Target, the actinomycete ribosomal RNA small subunit methyltransferase D: MGGVTRIISGRAGGITLDVPGSGTRPTSDRVRESLFGSLESADALDGARVLDLYAGSGALGLEAVSRGAASADLVERDAAAADVARRNARKVTAPGAAASASVSVHRAAVAAFLRTARGPYDLVFLDPPYDVTDAALDEVLAALAPLLSPDAVVVVERGRRSPRPDWEAAGLRAERDRSYGDTTMWWGGP

Starting design, an 89-residue minibinder: MKKKKEEKRREYFKRIHEFFYSQIDALKKSLEKGDEDAEERLERFEKMYETYKYYSKEYRHLSAPYKEEIEKLWEEFKKIKEEYEKRKR

Predicted complex (target, then binder):
Amino acid sequence: MGGVTRIISGRAGGITLDVPGSGTRPTSDRVRESLFGSLESADALDGARVLDLYAGSGALGLEAVSRGAASADLVERDAAAADVARRNARKVTAPGAAASASVSVHRAAVAAFLRTARGPYDLVFLDPPYDVTDAALDEVLAALAPLLSPDAVVVVERGRRSPRPDWEAAGLRAERDRSYGDTTMWWGGP
Amino acid sequence: MKKKKEEKRREYFKRIHEFFYSQIDALKKSLEKGDEDAEERLERFEKMYETYKYYSKEYRHLSAPYKEEIEKLWEEFKKIKEEYEKRKR
């Protein structure tokens, strides 16, 4: 799994994204293309209010914006990664790209952001680092649930050994999953 | 695709009703135990009710079957919240 991180399609297609110098590996272009093909088939992108939790470079939220989302809140705790996400957001929303979309980067812990957030959100990405426990993820889902529109799609990326998220404890519904090598993308919603 | 969204919205109001019903019981148990997560449960209930209220106006035909029951649960919630605030003092 490797390669250059870039926006794959949409109004900002082809724009190269900076990646944080933290040593994390980006999700492959192939995995993002497959995920976003599925999101497009689900009509989850056009006009969506996006929330990208554990945003890193912002690749997921910014791809959504490039493909027609109206807005994205990118939440990233690490200062350097948040600065990278801000630079990437400026690239993706520049004149000639997805200039009509509104993107905000929030340097915050996910739990802290969710306590004050009002929503609503239509599309939510959770790509937590591997040190986020299953219990911590379940608490994030519980805090997230009230912020979701009736149409919302929530996508959780986890390692292959991680259990299915406890959607039901959060009052949410499990929808489907798909594995890509060492990771699984879990879909749910309200 | 639009038919699938309509089904999803219909199920949303059913699920919201079930959520409120289940959370009233959980809140009562949290208060009896003096549980540290009671405040978080109160906050989540309130946020969920505001989201429900917003979308119930947009989708009146889908929310209407649950409205009376959800409003009764909201009144019960407010009593539980008042009791929690008295205990906290």
């Amino acid at each position: 799994m490797g390669g250059v991180t870039r926006i794959i399609s949409g109004r900002a297609g082809g724009i190269t994204l900076d990646v944080p110098g933290s040593g994390t590996r980006p999700t492959s272009d192939r995995v993002r293309e497959s995920l976003f093909g599925s999101l497009e088939s689900a009509d989850a992108l056009d006009g969506a209010r996006v929330l990208d939790l554990y945003a890193g470079s912002g690749a997921l939220g910014l791809e959504a914006v490039s493909r027609g989302a109206a807005s994205a809140d990118l939440v990233e705790r690490d200062a350097a990664a948040a600065d990278v996400a801000r630079r990437n957001a400026r690239k993706v929303t520049a004149p000639g790209a997805a200039a009509s979309a509104s993107v905000s980067v929030h340097r915050a812990a996910v739990a802290a952001f969710l306590r004050t957030a009002r929503g609503p959100y239509d599309l939510v990405f959770l790509d937590p680092p591997y040190d986020v426990t299953d219990a911590a993820l379940d608490e994030v889902l519980a805090a997230l649930a009230p912020l979701l529109s009736p149409d919302a799609v929530v996508v959780v990326e986890r390692g292959r050994r991680s259990p299915r998220p406890d959607w039901e404890a959060a009052g949410l519904r499990a929808e489907r999953d798909r594995s890509y090598g060492d990771t699984t993308m879990w879909w749910g919603g309200p | 695709m639009k038919k699938k969204k309509e089904e999803k919205r219909r199920e949303y109001f059913k699920r919201i009703h079930e959520f409120f019903y289940s959370q009233i019981d959980a809140l009562k148990k949290s208060l009896e135990k003096g549980d540290e997560d009671a405040e978080e449960r109160l906050e989540r209930f309130e946020k969920m009710y505001e989201t429900y209220k917003y979308y119930s106006k947009e989708y009146r035909h889908l929310s209407a079957p649950y409205k009376e029951e959800i409003e009764k649960l909201w009144e019960e919630f407010k009593k539980i919240k008042e009791e929690y605030e008295k205990r906290k003092r």

The site centers on the target's helical A145 and P146 and the following loop, which carries S149, P150 and D151. Charged target residues surround it, including D43, R49, R115, E139, R173 and E175. The binder's first helix presents K5, K8 and R9 to the acidic target residues D43, D151 and E175. Its second helix lays R44, K47, M48 and T51 around target P146, with Y55 against target P150.

All structures and outcomes here are computed predictions that have not been verified by measurement. Each design is made from the best one so far, called the template, and every substitution is in the binder.

Does K47R together with Y59A damage binding to the target?

Result: It does; predicted binding suffers, and the starting design remains the template. In helix 2, R47 keeps the lysine's hydrogen bonds to the backbone of target L114, R115 and A117 and still rests on P146. Loop residue 59 loses a glancing contact with target P150. In helix 1, F19 gains contact with target G171, but K5, K8 and R9 each lose part of their hold. The local changes explain little, and neither substitution can be blamed alone.

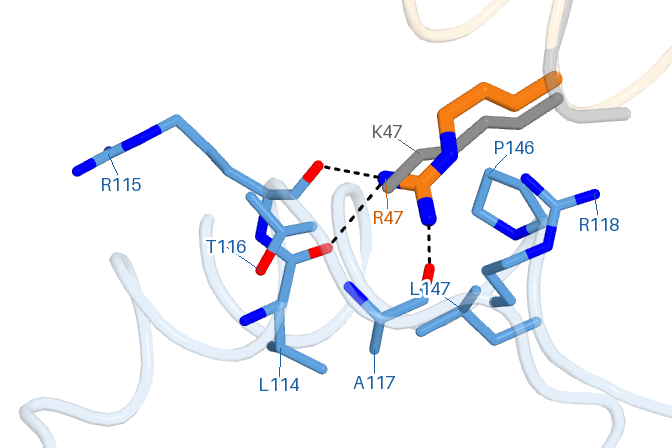
K47R beside target L114, R115, A117 and P146, with the old side chain in gray, the new one in orange and target residues in blue. Dashes in these pictures mark polar contacts in a single prediction; the text follows the consensus of the predictions, so the two can differ.

Is a colleague correct to think that the R9S, R44S design binds more poorly than the template?

Result: Yes, it is predicted to bind far more poorly, and it is dropped. In the template, binder R9 forms a salt bridge with target D151, while binder R44 pairs with target E139 and lies against A142 and P146. The new design cannot be placed reliably on the target, so its contacts are unknown. Serine is short and neutral, and probably replaces neither charge pair.

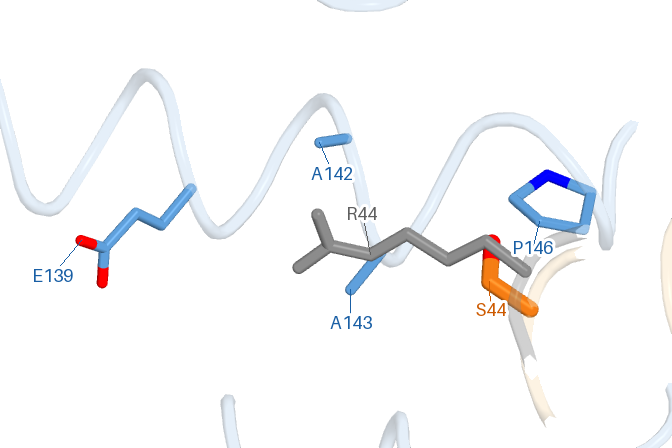
R44S with target E139, A142, A143 and P146.

What is your verdict on M1S with R15N: a help, a hindrance, or neither?

Result: A help to predicted binding, and this design becomes the template. Residue 1 has no lasting contact in either form. In helix 1, R15 lies against target R173 and P190, bringing positive charges close together. N15 keeps the R173 contact and hydrogen bonds to the backbone of target G171, which binder F19 now also touches. Less repulsion and the new bond plausibly outweigh the contacts lost at binder K8, K47 and Y55, although R15N is not tested alone.

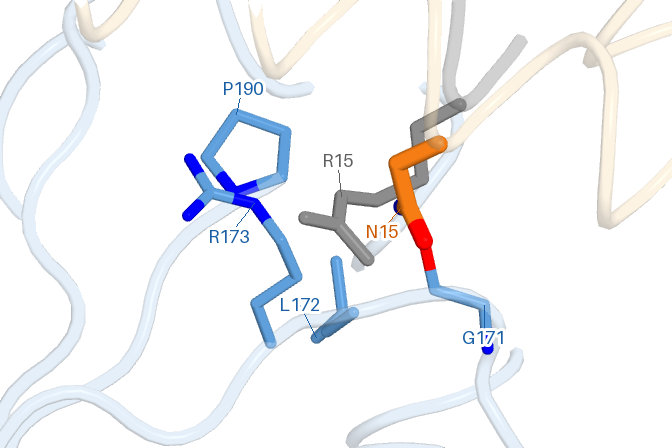
R15N with target G171, L172, R173 and P190.

How does F19H alter the interaction between binder and target?

Result: The modelled interaction is enhanced, and H19 joins the template. Both rings sit against target G171 from helix 1, so the local contact does not explain the gain. A smaller, more polar ring may suit the backbone of this target loop. Helix 2 also gains contacts: R44 reaches target A143, K47 recovers its hydrogen bond to target L114, and Y55 returns to target P120.

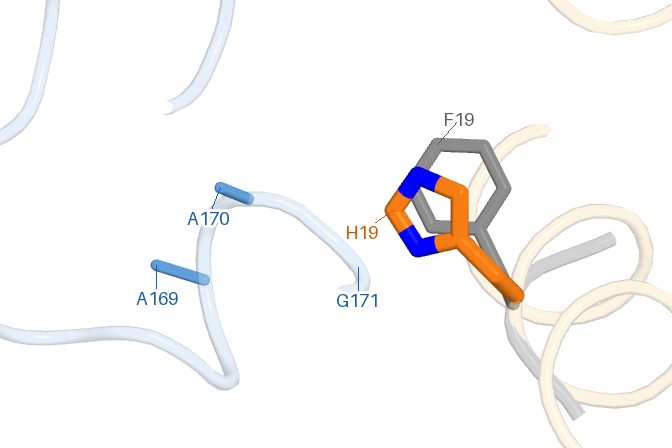
F19H with target A169, A170 and G171.

Is the combination of R9A, E11V, N15S and E43T harmful or helpful to the complex?

Result: Very harmful in the prediction, so the template stands. In helix 1, A9 gives up the salt bridge to target D151, and S15 loses the hydrogen bond to target G171. V11 touches target R173 as the glutamate does. In helix 2, T43 loses the salt bridge to target R115, and K47 and M48 no longer rest on target P146. Losing polar anchors on both helices probably explains the large drop, but their shares cannot be separated.

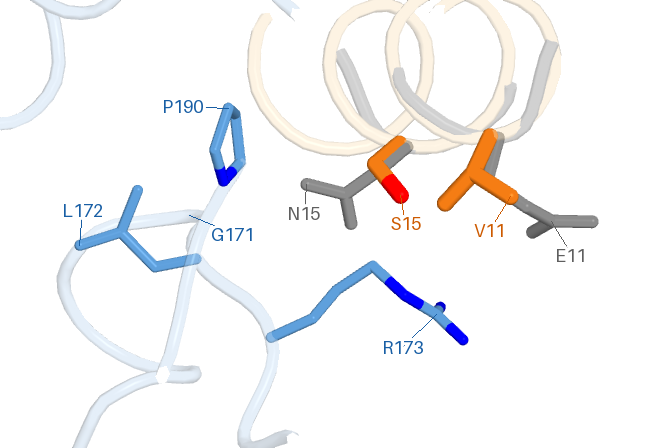
N15S and E11V with target G171, L172, R173 and P190.

In terms of binding, is H17A with R44Q an improvement or a regression?

Result: A large predicted regression, and the design is set aside. Position 17 in helix 1 makes no persistent target contact before or after. Q44 only grazes target A142, giving up the arginine's salt bridge to E139 and its contact with A143. Binder K47 also loses its hydrogen bonds to target L114 and R115, suggesting that this stretch of helix 2 loosens when target E139 has no partner.

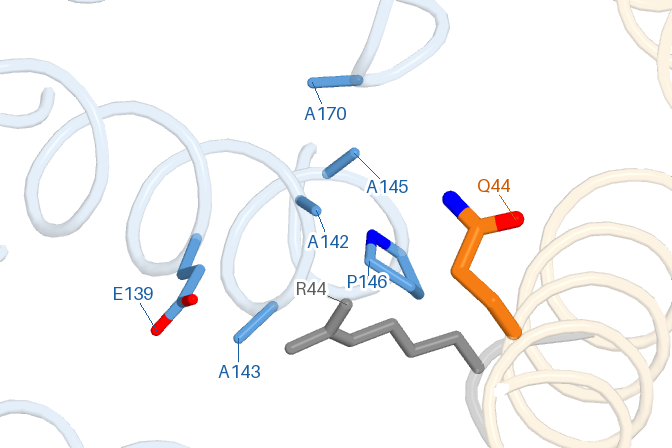
R44Q with target E139, A142, A143 and P146.

Would you expect R9K with K47H to damage binding?

Result: It does in the computed complex, and the template is unchanged. K9 touches target P150 and D151 but lacks the arginine's salt bridge, and binder K5 pairs with D151 instead. H47 lies against target P146 and L147 without the lysine's hydrogen bonds to the L114 and R115 backbone. Histidine is shorter and mostly neutral, so it may serve those backbone oxygens poorly, though either substitution could contribute.

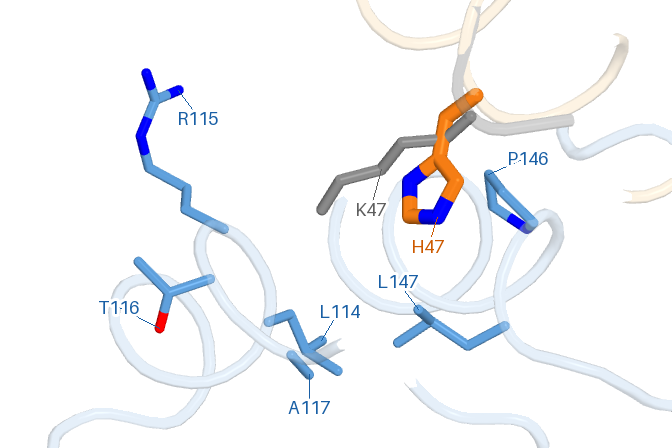
K47H with target L114, R115, P146 and L147.

A colleague thinks that combining K8A, N15P, R44K and Y55D weakens binding. Is that true?

Result: Yes, predicted binding is far weaker, and none of these is kept. No dependable bound arrangement emerges, so any explanation rests on the template's contacts. K8A removes the charge that pairs with target E175. N15P removes the side chain that bonds to target G171 and may distort helix 1. Y55D takes away the ring lying over target P120, S149 and P150. R44K preserves the charge facing target E139, but its own effect is unknown.

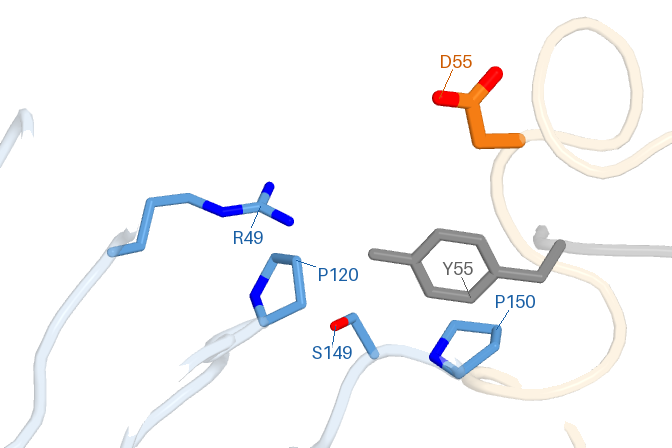
Y55D, overlaid on the template's pose, with target R49, P120, S149 and P150.

Taken together, are K5N, K8R, R9K and T51H a help, a hindrance, or neither?

Result: A major hindrance to predicted binding, and the template is retained. R8 and K9 preserve the salt bridges to target E175 and D151 respectively, but N5 loses the lysine's hold on target D43. In helix 2, H51 rests on target P146 and hydrogen bonds to the backbone of L148, whereas threonine bonds to P146 itself. Binder K47 loses its bonds to target L114 and R115, and binder R44 leaves target A143. The bulkier residue 51 may displace helix 2, though it is not isolated here. New hydrogen bonds from binder S1 and K4 apparently fail to compensate.

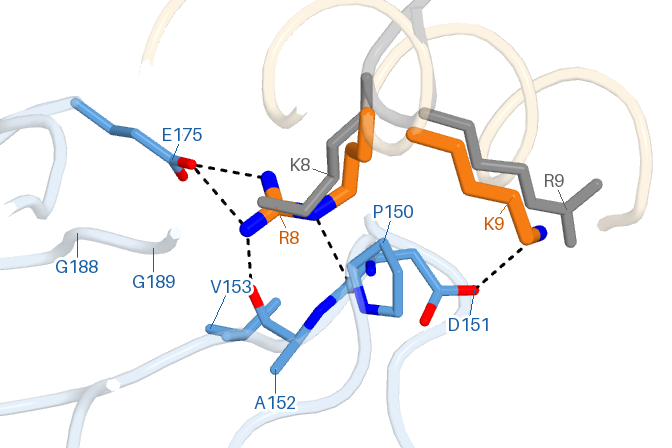
K8R and R9K with target P150, D151, A152 and E175.

What does Y55H do to the interaction with the target?

Result: The predicted interaction is diminished, so Y55 stays. Histidine still covers target P120, S149 and P150, but it loses the hydrogen bond to R49. Elsewhere, binder N15 releases target G171 and binder M48 leaves target A145, while binder E50 gains a salt bridge to target R118. This lone substitution suggests that tyrosine's reach and hydroxyl matter beyond simply placing a ring on the prolines.

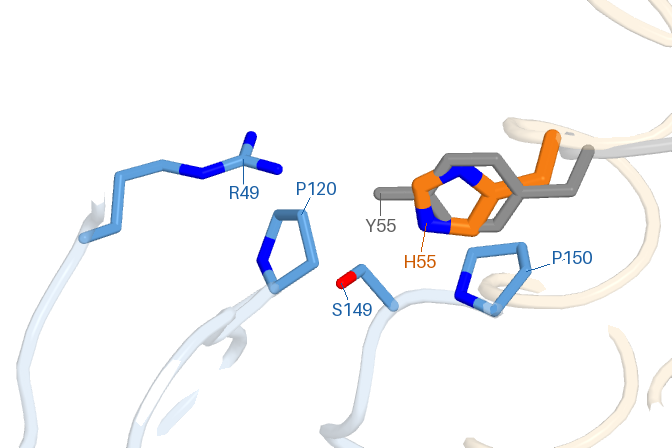
Y55H with target R49, P120, S149 and P150.

Is R44Q on its own harmful or helpful to the complex?

Result: Harmful, as modelled, and the template keeps R44. Glutamine merely brushes target A142 and A170. The salt bridge to target E139 disappears, and binder K47 again loses its bonds to target L114 and R115, which supports the value of a positive partner for E139. The drop is smaller than when H17A is included, so H17A seems to carry a cost that target contacts do not explain.

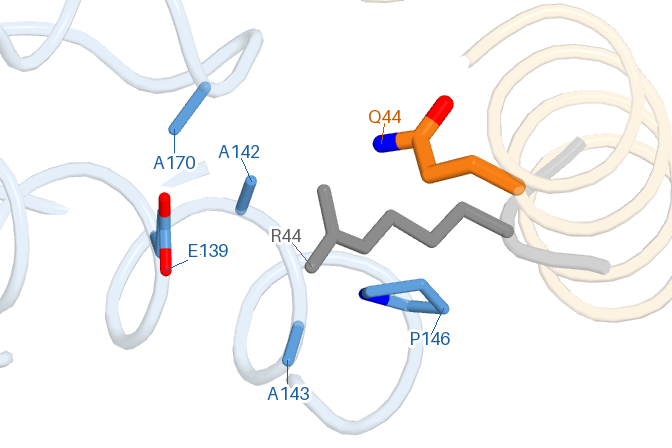
R44Q with target E139, A142, A143, P146 and A170.

Is the K47E, Y55N design an improvement or a regression over the template?

Result: A severe regression in predicted binding, and it is discarded. E47 touches target L147 but loses the contact with P146 and the bonds to L114 and R115, as expected of a carboxylate that cannot donate hydrogen bonds to backbone oxygens. N55 bonds to the backbone of target L148 and touches P150, but gives up R49, P120 and S149. Binder E11 and N15 also lose their contacts, despite gains at S1, K5 and F13. Both substitutions plausibly contribute.

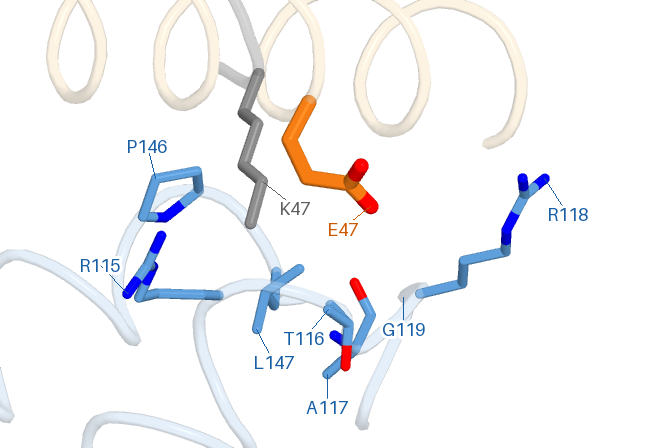
K47E with target R115, A117, P146 and L147.

Does the set D37K, R44Q, M48R and R87L damage binding to the target?

Result: It doesn't; predicted binding improves, and all four enter the template. Q44 again loses the salt bridge to target E139, but K37, in a binder loop, now supplies one where aspartate makes no regular contact. In helix 2, R48 keeps methionine's packing against target A145 and P146, and its polar tip adds hydrogen bonds to the backbone of A170 and G171. Position 87 in helix 3 has no stable target contact either way. Since R44Q alone is unfavorable, K37 and R48 probably compensate, although neither is tested separately.

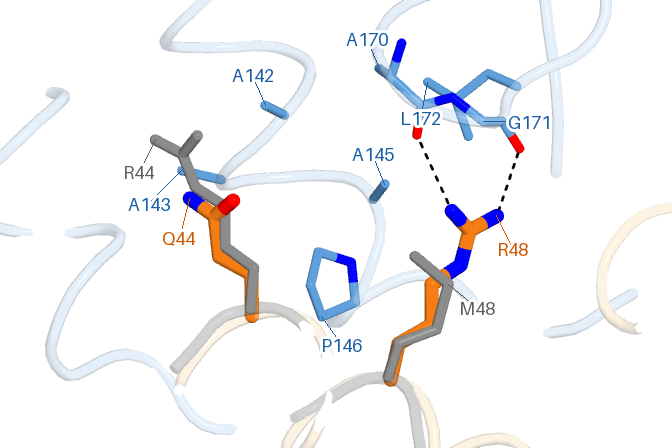
M48R and R44Q with target A142, A145, P146, A170 and G171.

Does the E11L design bind more poorly than the template, as a colleague suspects?

Result: No, predicted binding is comparable, and the template keeps E11. Both side chains lean on target R173 from helix 1, and no other contact changes. Valine also keeps that contact in an earlier design, so it seems to rely on the side chain's carbon atoms more than on its charge.

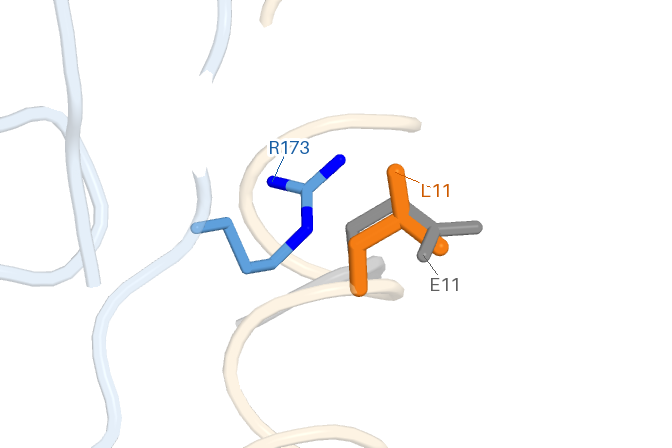
E11L with target R173.

How would you judge Q23M with E40L: a help, a hindrance, or neither?

Result: A hindrance to predicted binding, and neither is carried forward. Position 23 in helix 1 has no sustained target contact in either form, and L40 in helix 2 loses only a faint touch on target R115. Binder K8 and R9 gain contacts with target D151, but binder K37 loses its salt bridge to target E139. E40 may help position K37, though the pair of substitutions leaves the cause uncertain.

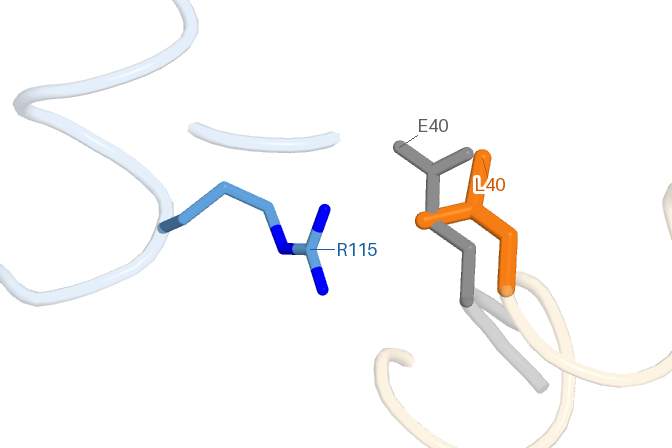
E40L with target R115.

The best design overall carries M1S, R15N, F19H, D37K, R44Q, M48R and R87L. It is predicted to bind far better than the start, with a confidently modelled interface.

Its sequence: SKKKKEEKRREYFKNIHEHFYSQIDALKKSLEKGDEKAEERLEQFEKRYETYKYYSKEYRHLSAPYKEEIEKLWEEFKKIKEEYEKLKR

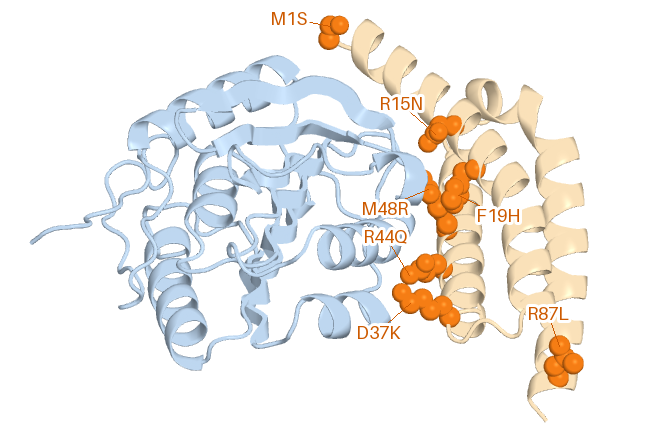
The whole final complex, with the target in pale blue, the binder in pale orange and side chains that differ from the start as orange spheres.

For this target, the predictions favor a binder that covers the exposed prolines, hydrogen bonds to nearby backbone and gives acidic residues positive partners. On helix 1, that means K5, K8 and R9 facing target D43, E175 and D151, with Y12 on target P150 and P190. A neutral hydrogen-bonding asparagine at 15 and histidine at 19 suit the target's G171 loop, while position 11 accepts glutamate or leucine.

On helix 2, the favored residues are E43 opposite target R115, lysine at 47 for the backbone of target L114 and R115, a small threonine at 51 beside target P146, and tyrosine at 55 to reach target R49 while covering P120 and P150. The best design also uses arginine at 48 to span from target P146 to the A170 and G171 backbone. Target E139 is best given a positive partner, from either binder position 44 or 37.

The predictions disfavor leaving target E139 unpaired and shortening binder Y55. Less certainly, because these changes come in combinations, they also disfavor replacing binder K47 or R9, and placing a positive residue at binder position 15 beside target R173.